Designing a minibinder for aminoalkylphosphonate N-acetyltransferase

The target is the enzyme aminoalkylphosphonate N-acetyltransferase. Its site spans two helical stretches and the loop between them, mixing acidic side chains with hydrophobic ones.

Target sequence: MNSKVEIRKIQKQDLDFVYKAICELENEVLDFEIFEAIFNENISNPKNLYLIAENEIEALGFISFHTQNLLHHCGLVGEIQEFFIHEKYRGQGVGRLLINEIKDFAEENNLKSIEVTTNKKRVENVAKYESLGFTLSHNKFTIYK

Starting binder, 84 residues: SPYNRNAGISREELIRRIRVHAKLIEGFARKNPALAKRFIEEFIRNYAGALLRLGITQAEIDELAAADGEEAARILREWAERLQ

Co-folded model of the target and the binder:
Amino acid sequence: MNSKVEIRKIQKQDLDFVYKAICELENEVLDFEIFEAIFNENISNPKNLYLIAENEIEALGFISFHTQNLLHHCGLVGEIQEFFIHEKYRGQGVGRLLINEIKDFAEENNLKSIEVTTNKKRVENVAKYESLGFTLSHNKFTIYK
Amino acid sequence: SPYNRNAGISREELIRRIRVHAKLIEGFARKNPALAKRFIEEFIRNYAGALLRLGITQAEIDELAAADGEEAARILREWAERLQ
């Protein structure tokens, strides 16, 4: 039934998939040169974990996870920055596979928490994250420029 | 953006950018033609100077600007082959 889904660390050749995915998600043409520079910097940073889910045919999704030490946690925390599953593959457990890798990384590195912020326009994400074990606990306030 | 990006872009890097954009524009052509068109417009805004410097004519750039996503992808691939 299902093609075998494998999870691996993102590599430089995955740039096109990630760029297309995020431009589609934002419905916007992001600056390619700036995006590429940030992508290359972030995937090479040992504090970050960028993972791709793929089968024999194509990439299915990816997740980006950044860690930092925070004073009020007295420790290392991680935040999911991007979490994309191609529409064709949603509802098939791909997101759980990616989250399980993040949980393993968090345990190995003694993270105090795994956090995610979701745009409130994507209301279905609340239920998805709760099903993955997250608790809705905080508000995010933004000053737009 | 006030970026003066891409004025000095190398031939090899421009070819890479052309191929990336051809693939992206083709990928959006049917599903999101408005986004495909915005990719065409932004590509021209960002790279027209380099394209002209490396031998793509203004008439050819105007042809790209008028193209739909499928036609634009074909044009861009032709340019990449010509510049290679």
């Amino acid at each position: 039934m299902n093609s075998k889904v494998e999870i691996r660390k993102i590599q430089k050749q995955d740039l096109d998939f990630v760029y297309k995915a995020i431009c589609e998600l934002e419905n916007e043409v992001l600056d390619f040169e700036i995006f590429e520079a940030i992508f290359n910097e972030n995937i090479s940073n040992p504090k970050n974990l960028y993972l791709i889910a793929e089968n024999e045919i194509e990439a299915l999704g990816f997740i980006s996870f950044h860690t930092q030490n925070l004073l009020h946690h007295c420790g290392l925390v991680g935040e999911i920055q991007e979490f994309f599953i191609h529409e064709k593959y949603r509802g098939q457990g791909v997101g759980r596979l990616l989250i399980n890798e993040i949980k393993d990384f968090a345990e190995e590195n003694n993270l105090k928490s795994i956090e995610v912020t979701t745009n409130k326009k994507r209301v279905e994400n609340v239920a998805k994250y709760e099903s993955l074990g997250f608790t809705l606990s905080h508000n995010k306030f933004t000053i737009y420029k | 953006s006030p970026y003066n990006r891409n004025a000095g872009i190398s031939r090899e890097e421009l070819i890479r950018r052309i191929r990336v954009h051809a693939k992206l524009i083709e990928g959006f052509a049917r599903k999101n033609p408005a986004l495909a068109k915005r990719f065409i417009e932004e590509f021209i805004r960002n790279y027209a100077g380099a394209l002209l410097r490396l031998g793509i004519t203004q008439a050819e750039i105007d042809e790209l600007a008028a193209a739909d996503g499928e036609e634009a992808a074909r044009i861009l691939r032709e340019w990449a082959e010509r510049l290679q």

All structures and outcomes here are model predictions, not experimental results. Every substitution is made in the binder, and each design is built from and compared with the best design so far, initially the starting binder.

1. Q: What do glutamate 26 to aspartate and arginine 30 to lysine do? A: Predicted affinity is essentially unchanged, and the starting binder stays. Neither position, in the first helix and the following loop, touches the target steadily before or after. Both also keep their charge.

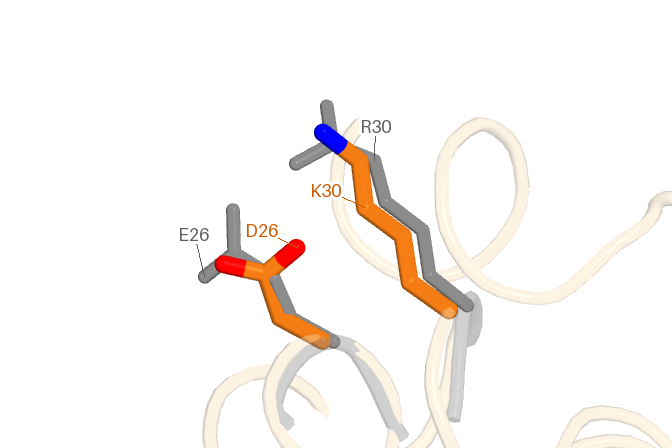
Glutamate 26 to aspartate and arginine 30 to lysine, with old side chains gray and new ones orange; target residues, blue elsewhere, are too distant to draw. Here and below, any dashes link polar atoms that lie close in one sampled model; the text goes by what most predictions agree on, which may be fewer bonds.

2. Q: How do arginine 5 to asparagine and phenylalanine 39 to methionine fare? A: The design underperforms in silico and is dropped. Arg5, in the opening loop, forms a salt bridge with target Asp31, while Phe39, in the second helix, rests against target Tyr19, Cys23 and Val29. Losing the charge may matter, but the variant has no reliable pose to inspect.

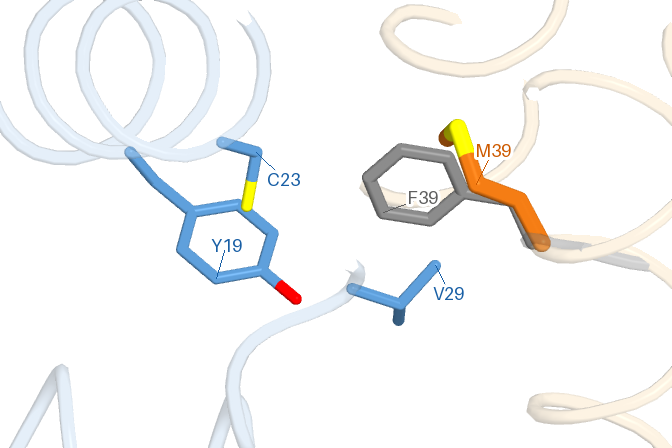
Phenylalanine 39 to methionine, overlaid on the earlier pose, with target Tyr19, Cys23 and Val29.

3. Q: What about arginine 5 to histidine, arginine 17 to lysine and phenylalanine 39 to tryptophan? A: Predicted affinity falls, so none is kept. Mostly neutral histidine is a poor substitute in a salt bridge, and tryptophan may crowd the patch under Phe39. Arg17, in the first helix, originally leans on target Phe32. The new placement is uncertain, and no single cause stands out.

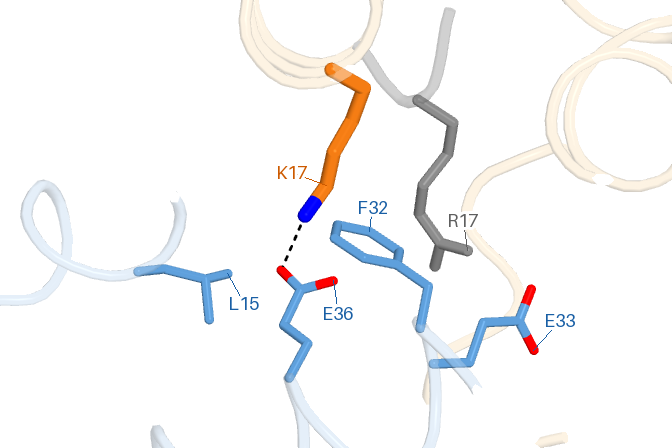
Arginine 17 to lysine, with target Leu15, Phe32, Glu33 and Glu36.

4. Q: What follows from glutamate 13 to tyrosine and arginine 38 to tyrosine? A: The pair is predicted to be very damaging and is discarded. Replacing first-helix Glu13 removes a like charge near target Glu36. However, second-helix Arg38 hydrogen-bonds to the backbone and side chain of target Asn27, which a rigid ring may be unable to do. The model cannot place this variant confidently.

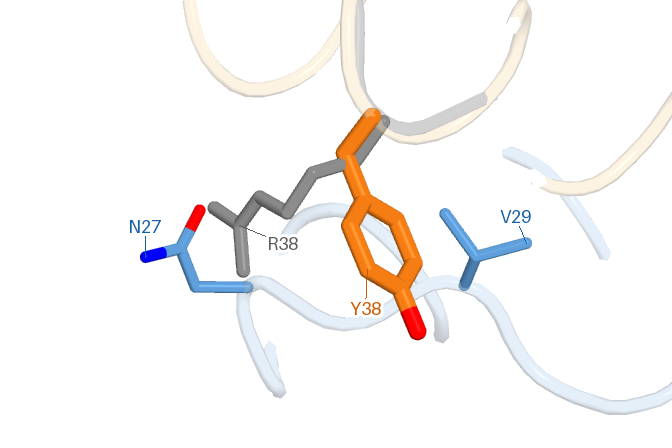
Arginine 38 to tyrosine, overlaid on the earlier pose, with target Asn27 and Val29.

5. Q: How does the first helix take valine 20 to leucine and leucine 24 to asparagine? A: This design outperforms in silico and becomes the best design so far. Leu20 keeps valine's contacts with target Asp16 and Phe32. Asn24 still touches target Lys20 but leaves Tyr19. Elsewhere, binder Tyr47 gains a hydrogen bond to target Glu33, so a shift in seating may contribute.

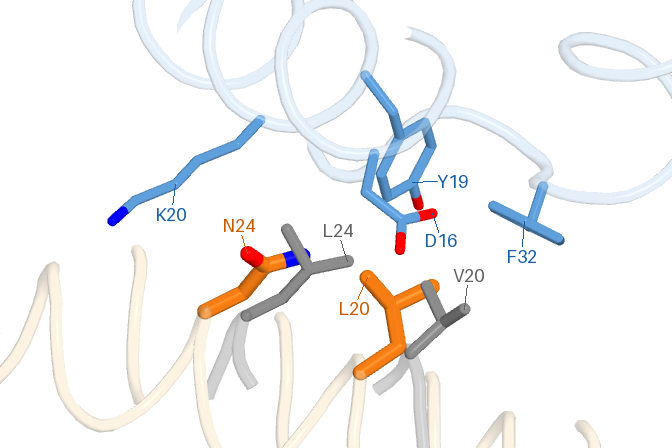
Leucine 24 to asparagine and valine 20 to leucine, with target Asp16, Tyr19, Lys20 and Phe32.

6. Q: What happens with arginine 17 to leucine, phenylalanine 39 to methionine and glutamate 42 to histidine? A: Predicted affinity falls sharply, and the design is set aside. Leucine cannot keep the salt bridge Arg17 now makes with target Glu33. Phe39 and second-helix Glu42 both lie against target Val29, so that contact may be disturbed too. Without a dependable pose, the cause stays open.

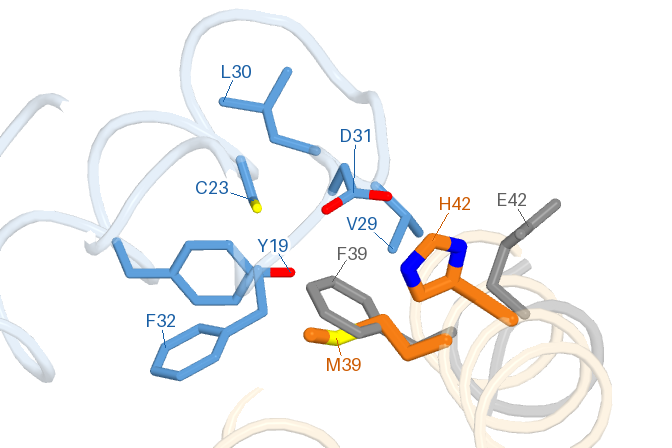
Phenylalanine 39 to methionine and glutamate 42 to histidine, with target Tyr19, Cys23 and Val29 through Phe32.

7. Q: And leucine 20 to valine with glutamate 42 to histidine? A: By the model, this design is far less likely to bind, and it is not kept. It shortens the side chain against target Asp16 and Phe32 and puts a ring at the position facing target Val29. No trustworthy pose emerges, and the old contacts do not explain so large a drop.

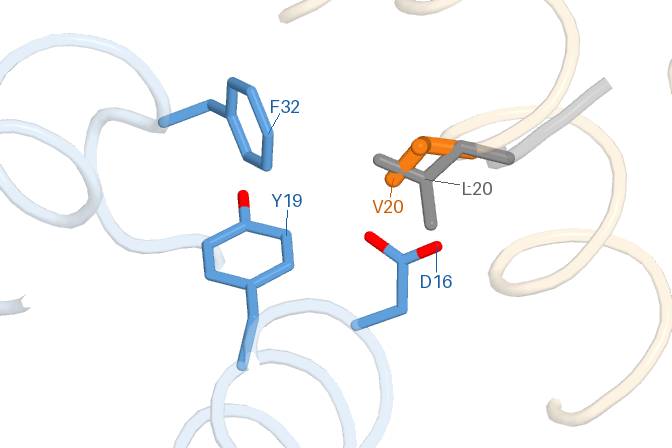
Leucine 20 to valine, with target Asp16, Tyr19 and Phe32.

8. Q: What comes of asparagine 6 to tyrosine and leucine 20 to lysine? A: They are predicted to be very harmful, and both are dropped. Asn6, in the opening loop, only grazes target Glu33. Lysine could in principle pair with target Asp16, but may bury a charge against target Phe32. That remains an inference, since the pose is unresolved.

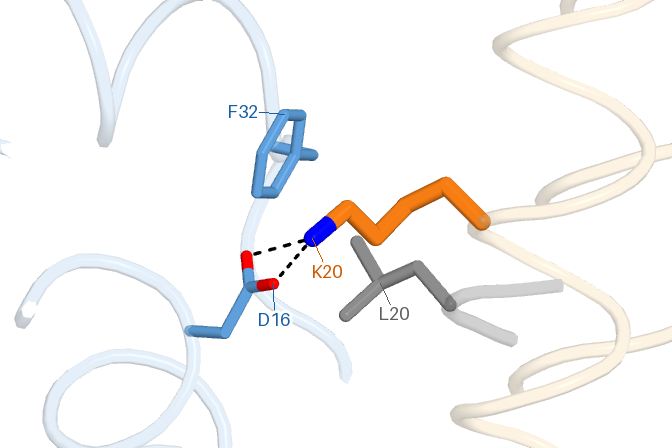
Leucine 20 to lysine, with target Asp16 and Phe32.

9. Q: How do asparagine 24 to serine and phenylalanine 39 to leucine compare? A: The design underperforms badly in silico and is abandoned. Both side chains shrink, perhaps leaving gaps where Asn24 meets target Lys20 and Phe39 meets target Tyr19, Cys23 and Val29. The model offers no firm placement to check this.

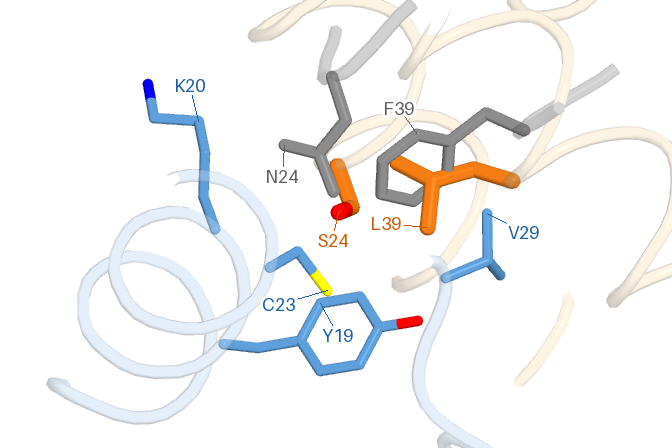
Phenylalanine 39 to leucine and asparagine 24 to serine, with target Tyr19, Lys20, Cys23 and Val29.

10. Q: What do glycine 27 to serine and phenylalanine 39 to methionine bring? A: Predicted affinity rises, making this the best design so far. In the first helix, Gly27 only brushes target Lys20, whereas serine's hydroxyl can bond to it, and a hydrogen bond appears. Met39 keeps target Val29 but leaves Tyr19 and Cys23. Binder Arg16 and Arg17 gain salt bridges to target Asp16 and Glu36 respectively, and binder His21 settles against target Phe32. Met39 also appears in designs 2 and 6, so its effect seems to depend on its company.

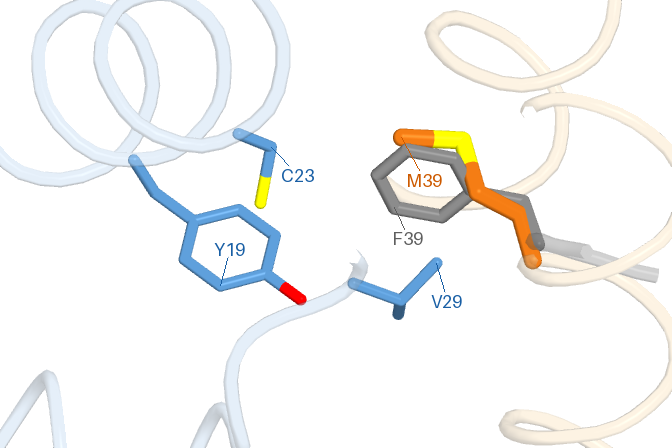
Phenylalanine 39 to methionine, with target Tyr19, Cys23 and Val29.

11. Q: What about histidine 21 to asparagine, serine 27 to aspartate and arginine 38 to glutamate? A: Together they are predicted to be harmful and are not retained. Asp27 forms a salt bridge with target Lys20, but first-helix Asn21 loses histidine's contacts with target Tyr19 and Phe32. Glu38 trades the hydrogen bonds to target Asn27 for one to the Val29 backbone. Binder Leu20 also leaves target Phe32, and binder Lys23 nears the like-charged target Lys20. These costs apparently outweigh the new bridge.

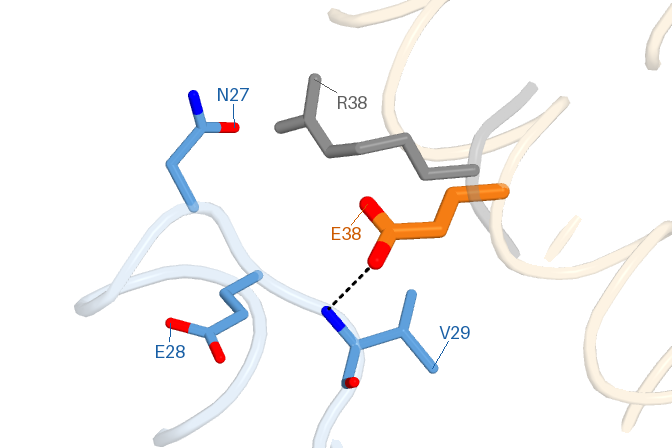
Arginine 38 to glutamate, with target Asn27, Glu28 and Val29.

12. Q: How do arginine 16 to tyrosine, leucine 35 to methionine and glutamate 42 to glutamine fare? A: Predicted affinity falls steeply, so all are dropped. In the second helix, Met35 extends from target Glu28 to Cys23 and Asn27, while Gln42 sheds a like charge near target Asp31 and hydrogen-bonds to the target backbone at Leu30 and Phe32. The first helix, however, loses its Arg16 salt bridge to target Asp16 and its contacts from Arg17 to target Phe32 and His21 to target Tyr19. Those losses may dominate.

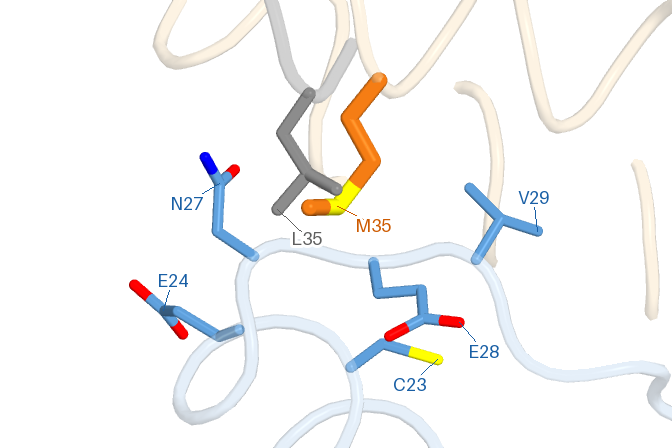
Leucine 35 to methionine, with target Cys23, Glu24, Asn27, Glu28 and Val29.

13. Q: What follows from arginine 16 to alanine and tyrosine 47 to glutamine? A: The model rates binding far less likely, and neither is kept. Second-helix Tyr47 only skims target Phe32 at this stage, while alanine removes the charge paired with target Asp16. The pose is uncertain, but as in design 12, losing Arg16 is a plausible cause.

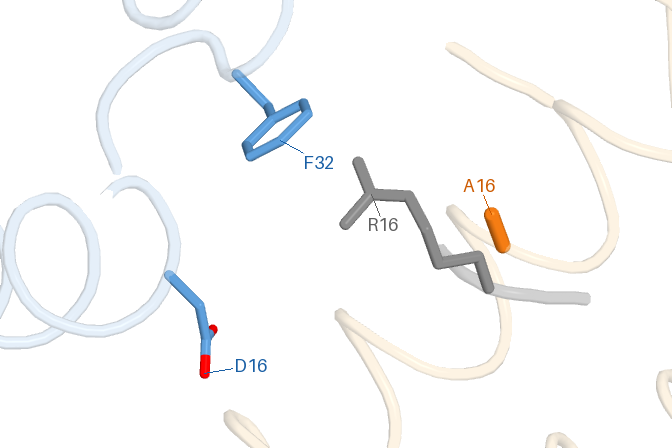
Arginine 16 to alanine, with target Asp16 and Phe32.

14. Q: What happens with arginine 17 to leucine, leucine 20 to valine and glutamate 42 to histidine? A: The design strongly outperforms in silico and becomes the best design so far. Leu17 gives up arginine's salt bridges but lies against target Phe32 and Glu33, and Val20 keeps target Phe32 while leaving Asp16. His42 touches target Val29 and Asp31 without glutamate's repulsion. Binder Arg5 gains a salt bridge to target Glu33, and binder Arg16 switches from target Asp16 to Glu36. Each substitution also appears in design 6 or 7, so the benefit seems to need this combination, possibly with Ser27 and Met39.

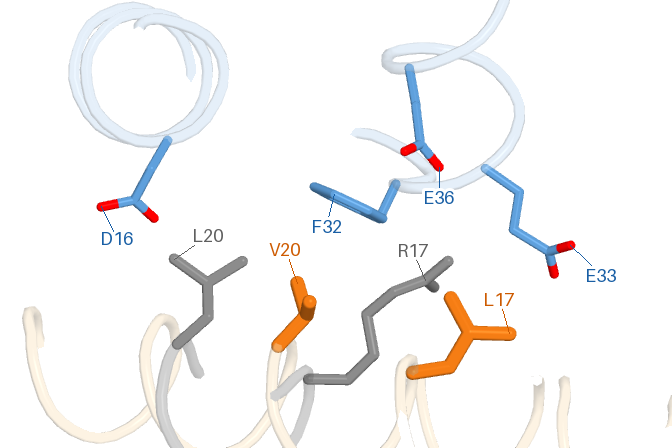
Arginine 17 to leucine and leucine 20 to valine, with target Asp16, Phe32, Glu33 and Glu36.

15. Q: What do phenylalanine 28 to leucine and lysine 31 to leucine do? A: They are predicted to be highly damaging and are discarded. Phe28, late in the first helix, covers target Lys20, Cys23 and Glu24, and Lys31 in the next loop forms a salt bridge with that glutamate. Leucine offers neither the broad ring nor the charge, which may explain why no convincing pose remains.

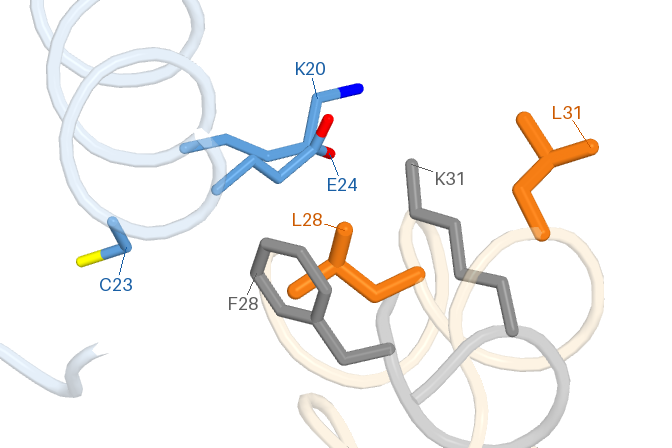
Phenylalanine 28 to leucine and lysine 31 to leucine, with target Lys20, Cys23 and Glu24.

16. Q: And phenylalanine 28 to isoleucine with leucine 35 to arginine? A: Predicted affinity falls a long way, and the pair is dropped. Arginine might complement target Glu28, which Leu35 touches, but the model finds no dependable arrangement. Removing the Phe28 ring is again a suspect, though it never changes alone.

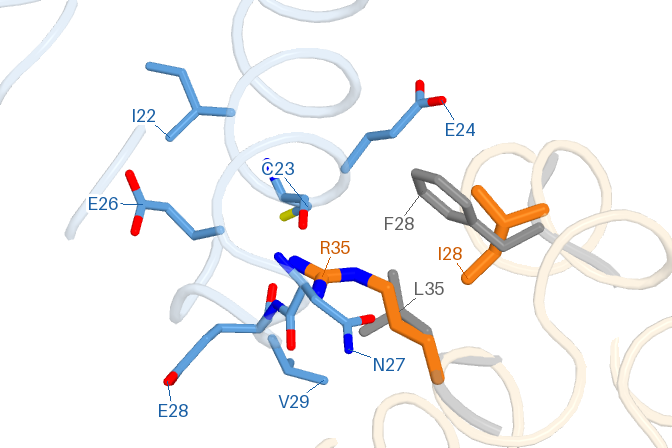
Leucine 35 to arginine and phenylalanine 28 to isoleucine, overlaid on the earlier pose, with target Cys23, Glu24, Glu28 and Val29.

17. Q: How does the second helix take methionine 39 to lysine, asparagine 46 to tyrosine and tyrosine 47 to phenylalanine? A: This design underperforms severely in silico and is set aside. Lysine brings charge where Met39 now meets target Cys23 and Val29. The other substitutions remove the groups that hydrogen-bond from Asn46 to target Asp31 and Tyr47 to target Glu33. Any could matter, and the pose is too uncertain to tell.

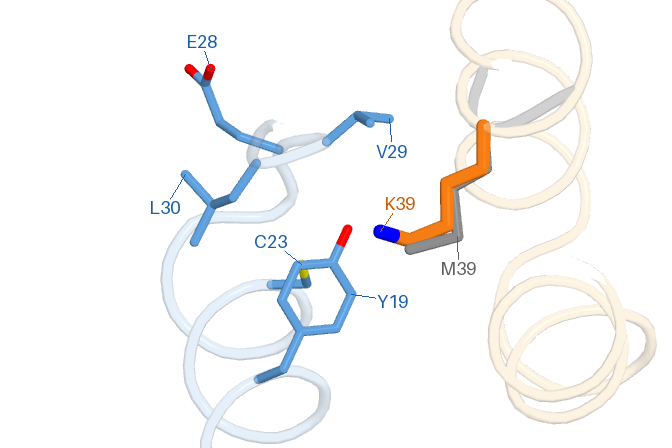
Methionine 39 to lysine, overlaid on the earlier pose, with target Tyr19, Cys23 and Val29.

18. Q: What comes of arginine 5 to tyrosine, leucine 17 to arginine and glycine 49 to glutamate? A: Binding becomes much less likely, by the model, and none is kept. Tyr5 touches target Glu33 but loses the salt bridges to it and Asp31. Arg17 also touches target Glu33 but leaves Phe32. Position 49, in the second helix, makes no steady contact either way. A new hydrogen bond from binder His21 to target Glu33 apparently cannot compensate.

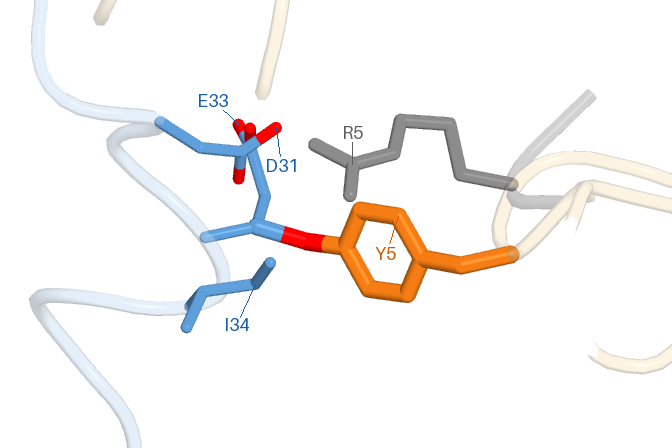
Arginine 5 to tyrosine, with target Asp31, Glu33 and Ile34.

19. Q: What about arginine 5 to glutamate and leucine 17 to glutamine? A: The pair is predicted to be very harmful and is dropped. Glu5 loses steady contact, plausibly repelled by target Asp31 and Glu33. Polar Gln17 stays against target Glu33 but no longer covers Phe32. As in design 18, charge pairing and hydrophobic contact disappear together.

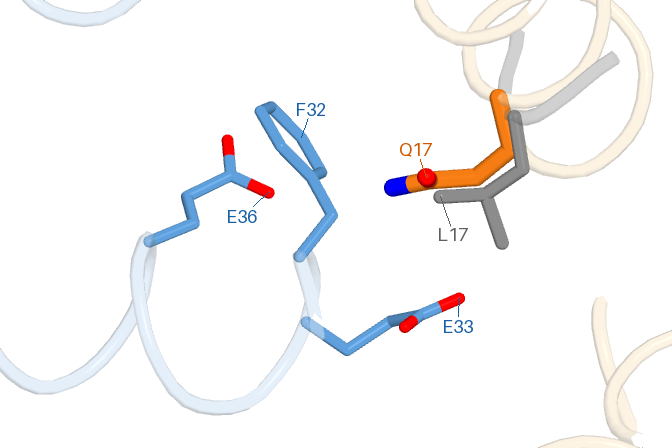
Leucine 17 to glutamine, with target Phe32, Glu33 and Glu36.

Design 14 is the overall best, with a confidently modelled interface and much higher predicted affinity than the start. It carries Leu17, Asn24, Ser27, Met39 and His42, with position 20 back at valine.

Final sequence: SPYNRNAGISREELIRLIRVHAKNIESFARKNPALAKRMIEHFIRNYAGALLRLGITQAEIDELAAADGEEAARILREWAERLQ

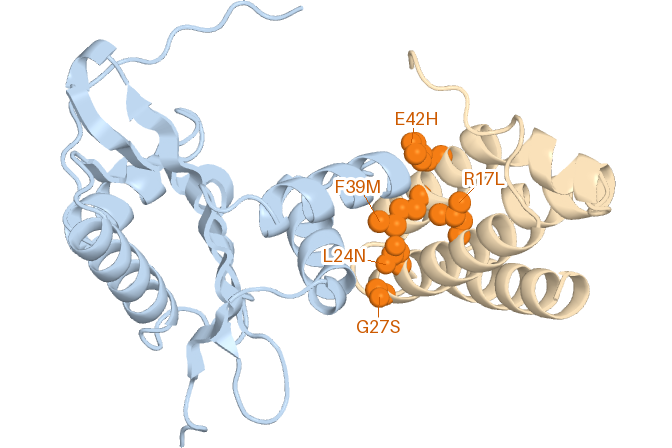
The final complex, with the target pale blue, the binder pale orange and side chains that differ from the start as orange spheres.

What does this target want? The predictions favor positive charges facing its acidic residues: binder Arg5 at target Asp31 and Glu33, Arg16 at target Glu36, and Lys31 at target Glu24. They favor hydrophobic cover in between, with binder Leu17 and Val20 on target Phe32, and the Phe28 ring and Met39 around target Cys23. Along the target's loop and just beyond, they favor hydrogen bonds from binder Arg38 to target Asn27, Asn46 to target Asp31, and Tyr47 to target Glu33, with histidine at binder position 42 in this final setting.

The predictions discourage removing those positive charges or hydrogen-bonding groups, shrinking binder Phe28, or placing lysine at binder positions 20 or 39. Because substitutions always come in groups, each preference is an inference, best judged alongside its neighbors.